Nanobody design against a glutaredoxin domain-containing protein

A methionine on a surface loop is the landmark of this site on a glutaredoxin domain-containing protein from Bacillota. It follows a glycine and a tyrosine, and nearby a short strand leads into a helix rich in charged side chains. Every structure and outcome here is computed, and none is measured.

Target sequence: MNKVEIYSSDTCGYCQEAKSFFRENNVEYIEHNISKDMEARKELMKKGYMSVPVIVINEEEIVGFNKEKIASALNL

Starting nanobody: QVQLQESGGGLVQAGGSLRLSCTTSGFTGGITSVSWFRQAPGEEREFVGAINVGSGSTYYADSVKGRFTISRDNAKNTFYLQMNSLKTEDTAVYYCAAVARLEGSRNPGDYERYWGQGTQVTVSS

Computed backbone of the complex, before any changes:
């Protein structure tokens, strides 16, 4: 079972594409919406990232909606 | 080939100042952000601060806020970490990292974080 988290925002098109990809592939995920959650925004910045999406799969950090890396990390 | 190279490290007395440089080359797809990390022997790598290249916005760890400043040169290929009021606990190897689009990729989601080799900063009492 993979642990999947996404840092997202309300106005992020690639975030919506990533979430759609997860749903289409029956991948459960935890969403950290930095538009609504200031602590999630601080966590993202402490990781050194200043934009979304950032996707974390089993502790591997993937910047942007890198579909190939995400699929590989999920064994899809 | 993309490269990040830190320079400017050295030995400095507590209370002193030092400016680190991060020179970037080969990033034809553009850099979206640059961040600084540091790592003392036997410790985990620690975030220091970051700059969003497009907006110029910066963010700093609480431990360095007010003492450290990130900036960029006019040629846009060198980023600086100005370190003032240095303390012995600032002793570490300092790394710069850049988030950039992969060269030659047609997938808009193809980003990667690239790391420099590090530069040693030693603050003596």

Numbering runs sequentially along each chain, without an antibody scheme. In the starting model, the binder's S33, A50 and N52 surround target M50, its framework residues F37 and F47 cover target G48, and its CDR3 reaches from target Y49 across V63 to K69. Each round makes replacements in the incumbent, the best binder design so far, and is judged against it.

1. Does binding rise after D110Y? Yes, it is predicted to rise. The CDR3 aspartate rests against target N66. Tyrosine keeps that contact, adds packing against target F65 and hydrogen-bonds to the backbone of target K67. A ring with a polar tip seems to cover this stretch better than a short acid does. D110Y is carried forward.

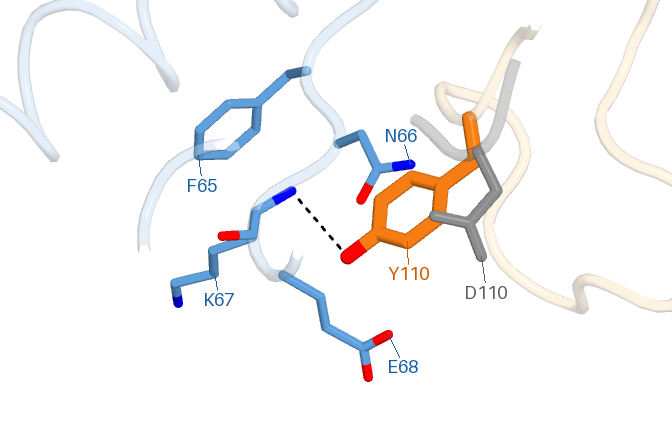
D110Y is shown with the old side chain in gray, the new one in orange, and target F65, N66, K67 and E68 in blue. Each close-up shows one of several predicted models, with close polar atoms joined by dashes; the text follows the consensus of the predictions, so the two can differ.

2. In which direction does N107S shift affinity? In neither; predicted affinity is about the same. Asparagine at this CDR3 position makes no lasting contact with the target, and nor does serine, which may be why exchanging these small polar residues matters little. The incumbent stays.

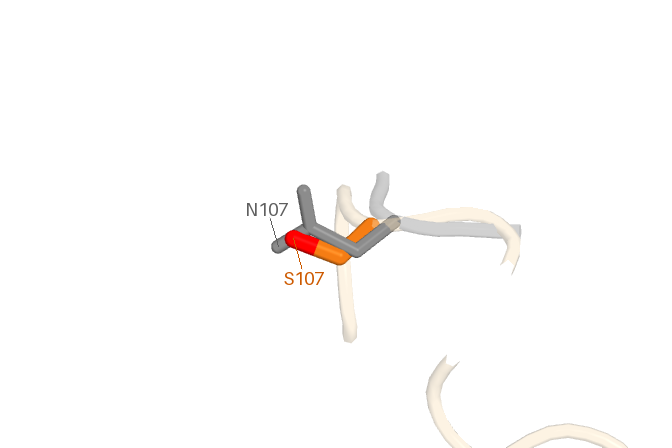
N107S is shown with no target residue near enough to draw.

3. Is N52W likely to hurt the interaction? Yes, it is expected to hurt badly. The CDR2 asparagine lies against target M50, whereas the tryptophan variant cannot be placed reliably on the target. Aromatic rings often pair well with methionine, but one this large may not fit among the binder residues already there. The replacement is dropped.

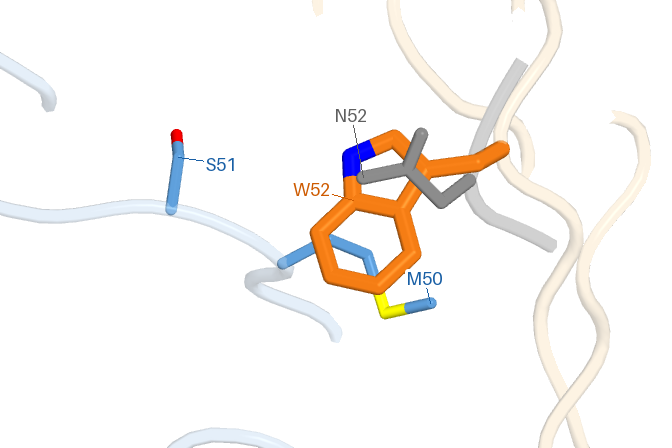
N52W is shown beside target M50 and S51.

4. Do S33K and Y111L together improve recognition of the target? No, predicted recognition is far worse. In the incumbent, S33 in CDR1 touches target M50 and Y111 in CDR3 lies on target V63. The variant has no dependable bound structure. A long, charged lysine might crowd the methionine, or leucine might replace the ring poorly, but the effects cannot be separated. Neither is kept.

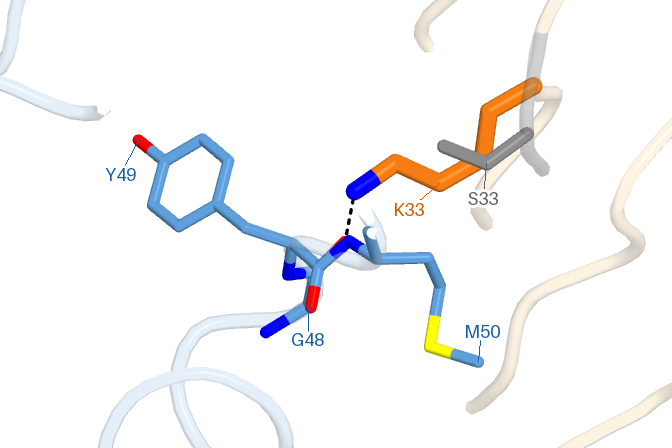
S33K is shown with target G48, Y49 and M50.

5. Is binding up, down or flat after S33L? Down, by prediction. Leucine retains serine's contact with target M50 and also reaches target Y49, but over in CDR3 the binder's G109 loses its backbone hydrogen bond to target F65. Extra bulk in CDR1 may shift how the whole nanobody sits, costing more than the local packing gains. S33 stays.

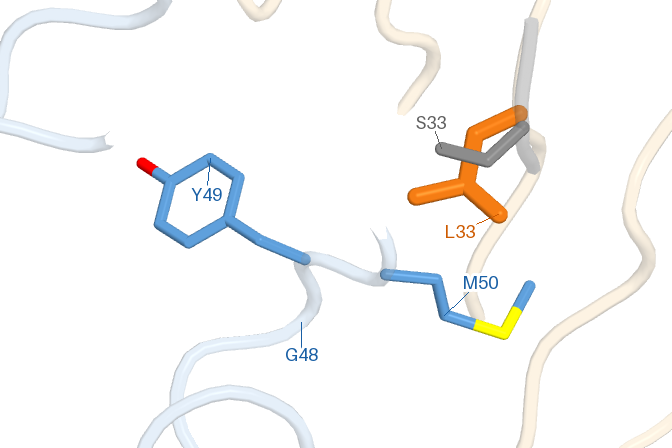
S33L is shown with target G48, Y49 and M50.

6. Is the variant with N107S and Y111R an improvement or a regression? An improvement in predicted binding. In CDR3, S107 now touches target N66, while R111 keeps the tyrosine's packing on target V63 and adds a backbone-to-backbone hydrogen bond with it. Binder Y110 trades its contacts with target F65 and K67 for I62 and K69, and binder G109 loses its bond to F65. Because N107S alone changes little in round 2, the arginine probably drives the gain, though the two may cooperate. Both are carried forward.

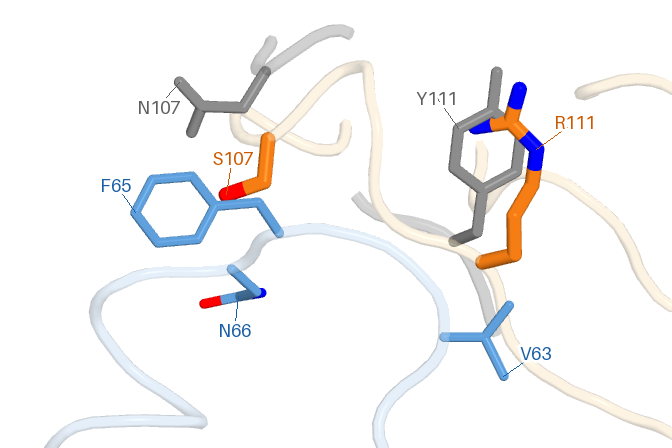
Y111R and N107S are shown with target V63, F65 and N66.

7. Does binding rise after I51Y? No, it is predicted to stay flat. Isoleucine and tyrosine alike only graze target M50, so this CDR2 side chain seems to contribute little to the interface. Binder F37 loses contact with target K47 at no evident cost. The incumbent is unchanged.

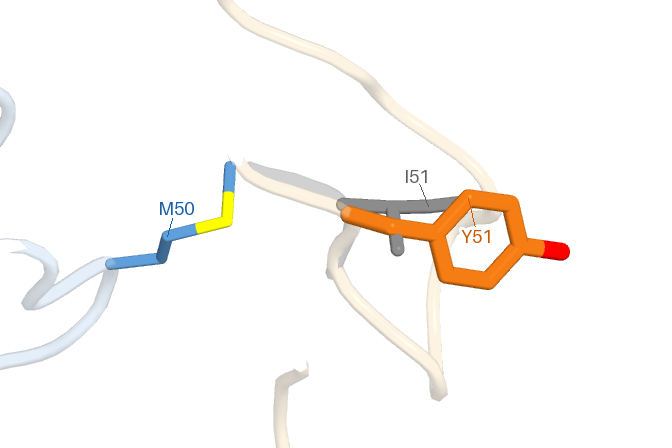
I51Y is shown near target M50.

8. Which way do G109S and Y110N shift affinity? Downward; predicted affinity drops. Where the CDR3 glycine only brushes the target, serine settles against target Y14 and F65 and hydrogen-bonds to the F65 backbone. Asparagine, however, keeps only target N66, giving up the tyrosine's reach to I62 and K69, and binder S107 also leaves N66. Losing the ring may outweigh the new bonds, although neither replacement is tested alone. Both are dropped.

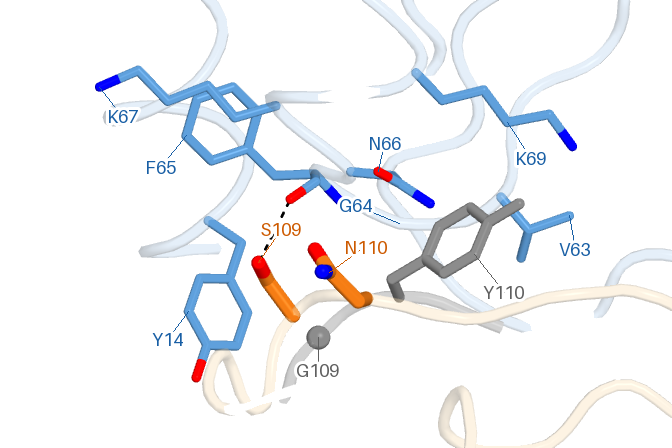
Y110N and G109S are shown with target Y14, V63, G64, F65, N66, K67 and K69.

9. Are S107T and R111W likely to hurt the interaction? Yes, it is expected to weaken. Threonine loses serine's contact with target N66. Tryptophan lies against target Y14 and V63, but the backbone bond to V63 seen with arginine is gone. Nearby, binder P108 gains target Y14, G109 regains its bond to target F65, and Y110 moves from target I62 and K69 back to F65. This largely reverses the rearrangement of round 6, which may explain the decline. Neither replacement is kept.

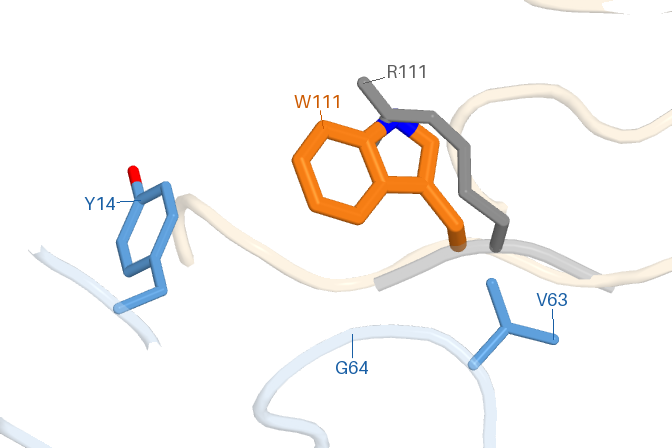
R111W is shown with target Y14, V63 and G64.

10. Does R113W confer better recognition of the target? No, modelled recognition worsens sharply. This CDR3 arginine forms a salt bridge with target E61, hydrogen-bonds to target Y49 and the K47 backbone, and lies against Y49. Tryptophan touches target G48 and Y49 but makes none of those polar links. Other contacts shift too, with binder Y59 gaining target M50 while binder F47 and V99 lose target M45 and Y49. Packing apparently cannot stand in for arginine's charge and hydrogen bonds, and R113 stays.

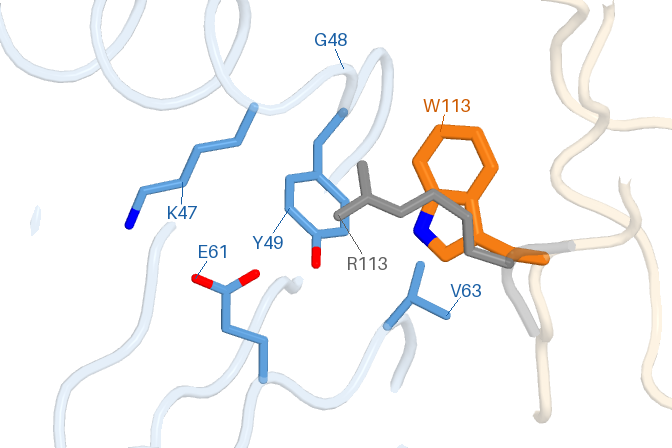
R113W is shown with target K47, G48, Y49, E61 and V63.

11. Is binding up, down or flat after N52D and S57R? Up, according to the prediction. In CDR2, aspartate only skims target M50 where asparagine packed against it, and arginine has no steady partner where serine grazed M50. Binder Y59 gains contact with that methionine as binder S33 loses it. These contacts do not clearly explain the gain, and neither replacement can take the credit alone. Both join the incumbent.

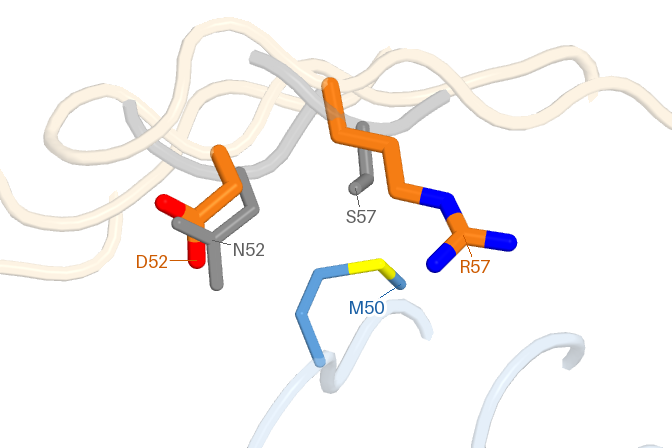
N52D and S57R are shown near target M50.

12. Is the R113T variant an improvement or a regression? A large regression in predicted binding. No trustworthy bound arrangement emerges. Threonine is short and uncharged, so it presumably cannot span target K47, Y49 and E61 as arginine does, even with a hydroxyl to offer. The incumbent stands.

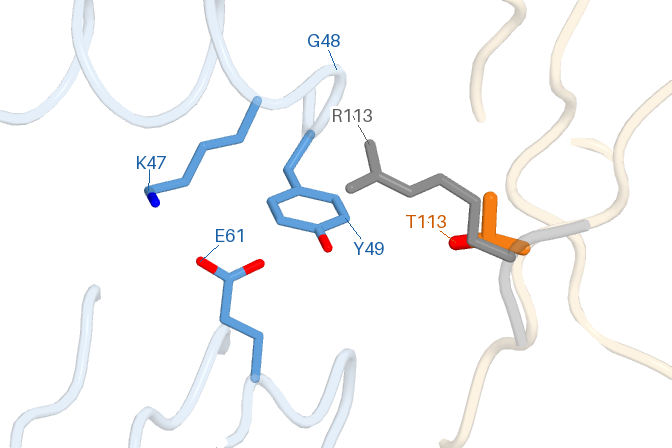
R113T is shown with target K47, G48, Y49 and E61.

13. Does binding rise after Y59L and E112W? No, it is predicted to fall steeply. In the incumbent, Y59 in CDR2 covers target M45 and M50, while E112 in CDR3 sits at the fringe of target K69. The variant's position on the target is uncertain. Taking a ring away from the methionines could be costly, as could swapping an acid near a lysine for a bulky tryptophan. The cause stays unresolved, and both are dropped.

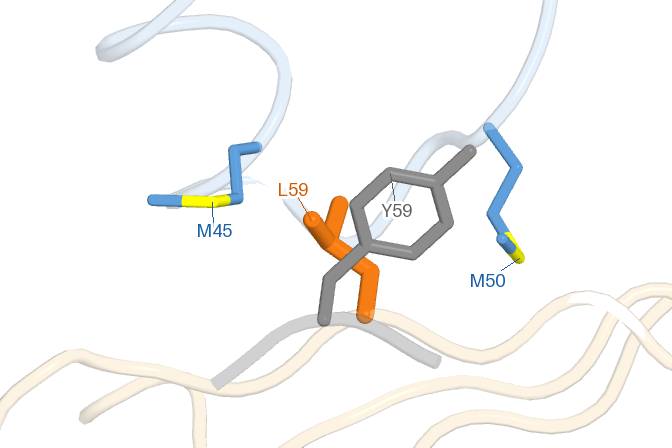
Y59L is shown with target M45 and M50.

14. In which direction does S107Y shift affinity? Upward; predicted affinity rises. Serine touches only target N66, whereas tyrosine extends along N66, K67 and E68 at the start of the helix. Its CDR3 neighbour R106 also gains a salt bridge with target E68. The larger side chain probably reaches surface that serine cannot, and may steady the loop for that charge pairing. S107Y is carried forward.

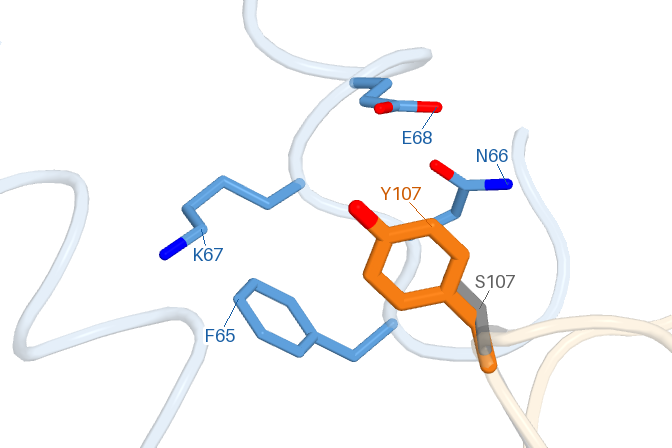
S107Y is shown with target F65, N66, K67 and E68.

15. Are G109L and R113P likely to hurt the interaction? Yes, the predicted harm is severe. The incumbent's G109 lightly touches target Y14 and the stretch from V63 to F65, and its R113 ties together target K47, Y49 and E61. The variant finds no convincing placement. Proline removes the arginine's polar groups and restricts the backbone, while leucine may crowd the glycine's spot, so either could disrupt CDR3. Neither is kept.

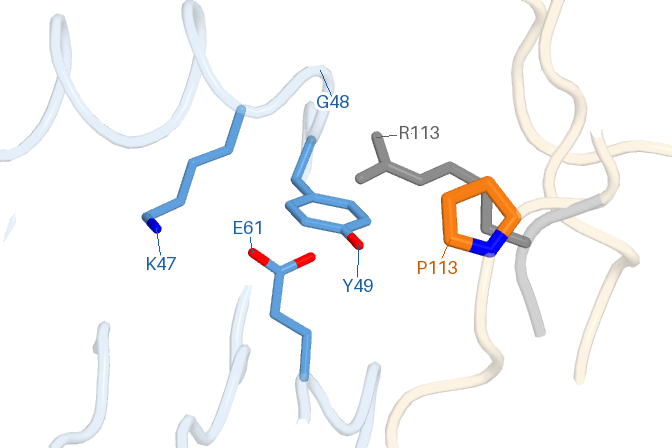
R113P is shown with target K47, G48, Y49 and E61, with the variant laid onto the earlier design's pose.

16. Do S35H and Y107L improve recognition of the target? No, computed recognition is far poorer. S35 in CDR1 hydrogen-bonds to the backbone of target G48, and Y107 lies along target N66 to E68. With both replaced, the complex cannot be modelled with confidence. Histidine may be too large for such a close approach, and leucine may lack the tyrosine's reach, but this round cannot tell which matters. The incumbent remains.

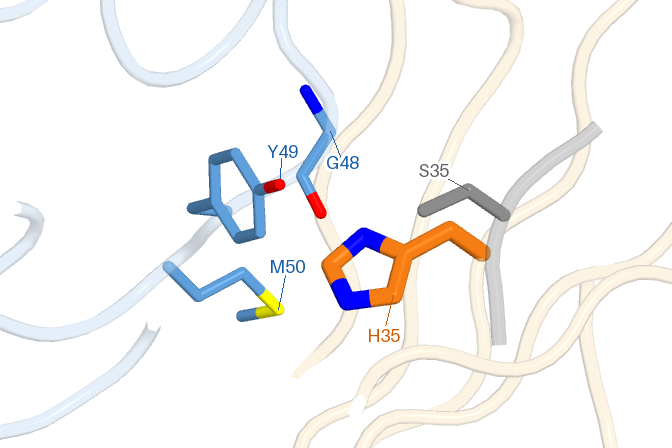
S35H is shown with target G48, Y49 and M50.

17. Is binding up, down or flat after R113Y? Far down, by prediction. The variant yields no reliable contacts to compare with those of arginine. Tyrosine can pack and donate a hydrogen bond, but like tryptophan and threonine it brings no positive charge to target E61, a plausible reason why all fare so poorly. R113 stays.

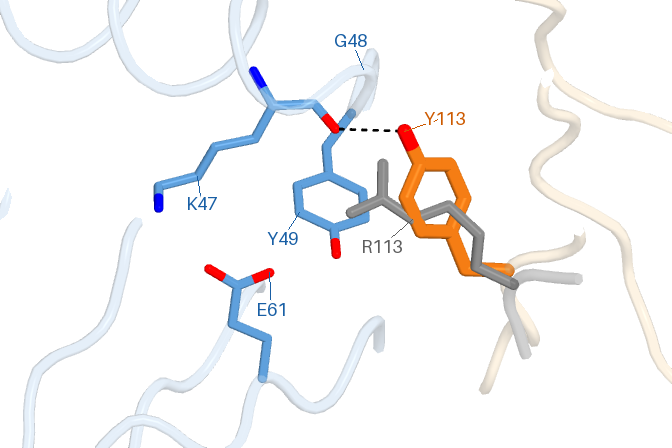
R113Y is shown with target K47, G48, Y49 and E61.

18. Is the variant with Y110F and R113T an improvement or a regression? A large regression in expected binding. The incumbent's Y110 rests on target I62, N66 and K69, and its R113 bonds to target K47, Y49 and E61, while the variant has no settled binding mode. R113T alone does similar damage in round 12 and could account for this result, so little is learned about the tyrosine's hydroxyl. Both are dropped.

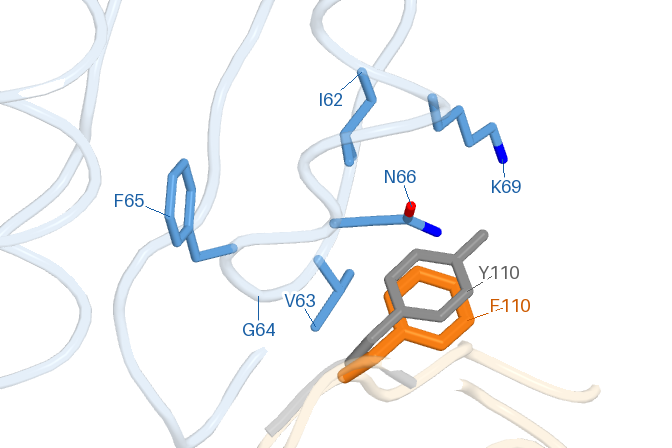
Y110F is shown with target I62, V63, G64, F65, N66 and K69.

The best design overall is the incumbent from round 14, which differs from the start by N52D, S57R, N107Y, D110Y and Y111R. It is predicted to bind far better than the starting nanobody, and its interface is modelled with confidence.

Final nanobody: QVQLQESGGGLVQAGGSLRLSCTTSGFTGGITSVSWFRQAPGEEREFVGAIDVGSGRTYYADSVKGRFTISRDNAKNTFYLQMNSLKTEDTAVYYCAAVARLEGSRYPGYRERYWGQGTQVTVSS

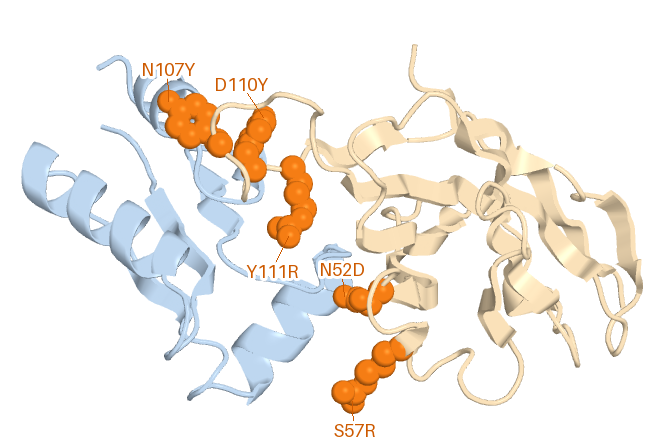
The final complex is shown with the target in pale blue, the binder in pale orange and the side chains that differ from the start as orange spheres.

What does this target want from a binder? Above all, the predictions favor arginine at binder position 113, where it pairs with target E61 and hydrogen-bonds to target Y49 and the K47 backbone. Elsewhere in CDR3 they favor tyrosines at 107 and 110, spread over target I62 and N66 to K69, with R106 beside target E68. They also favor arginine at 111, whose backbone pairs with that of target V63.

Around the target's methionine loop, the favored design combines small residues with aromatic ones. Binder S35 bonds to the backbone of target G48, A50 meets target M50 and V99 meets target Y49, while the binder's F37, F47 and Y59 cover target M45 to G48 and M50. None of these binder positions is tested on its own, and D52 and R57 are supported only as a pair.

The predictions argue against replacing R113 or adding bulk at binder positions 33 and 52. Less certainly, since the evidence comes from paired replacements, they discourage enlarging S35 or giving up the rings at 59, 107 and 110. They also suggest judging the whole interface, because a new local contact can come at the price of another elsewhere.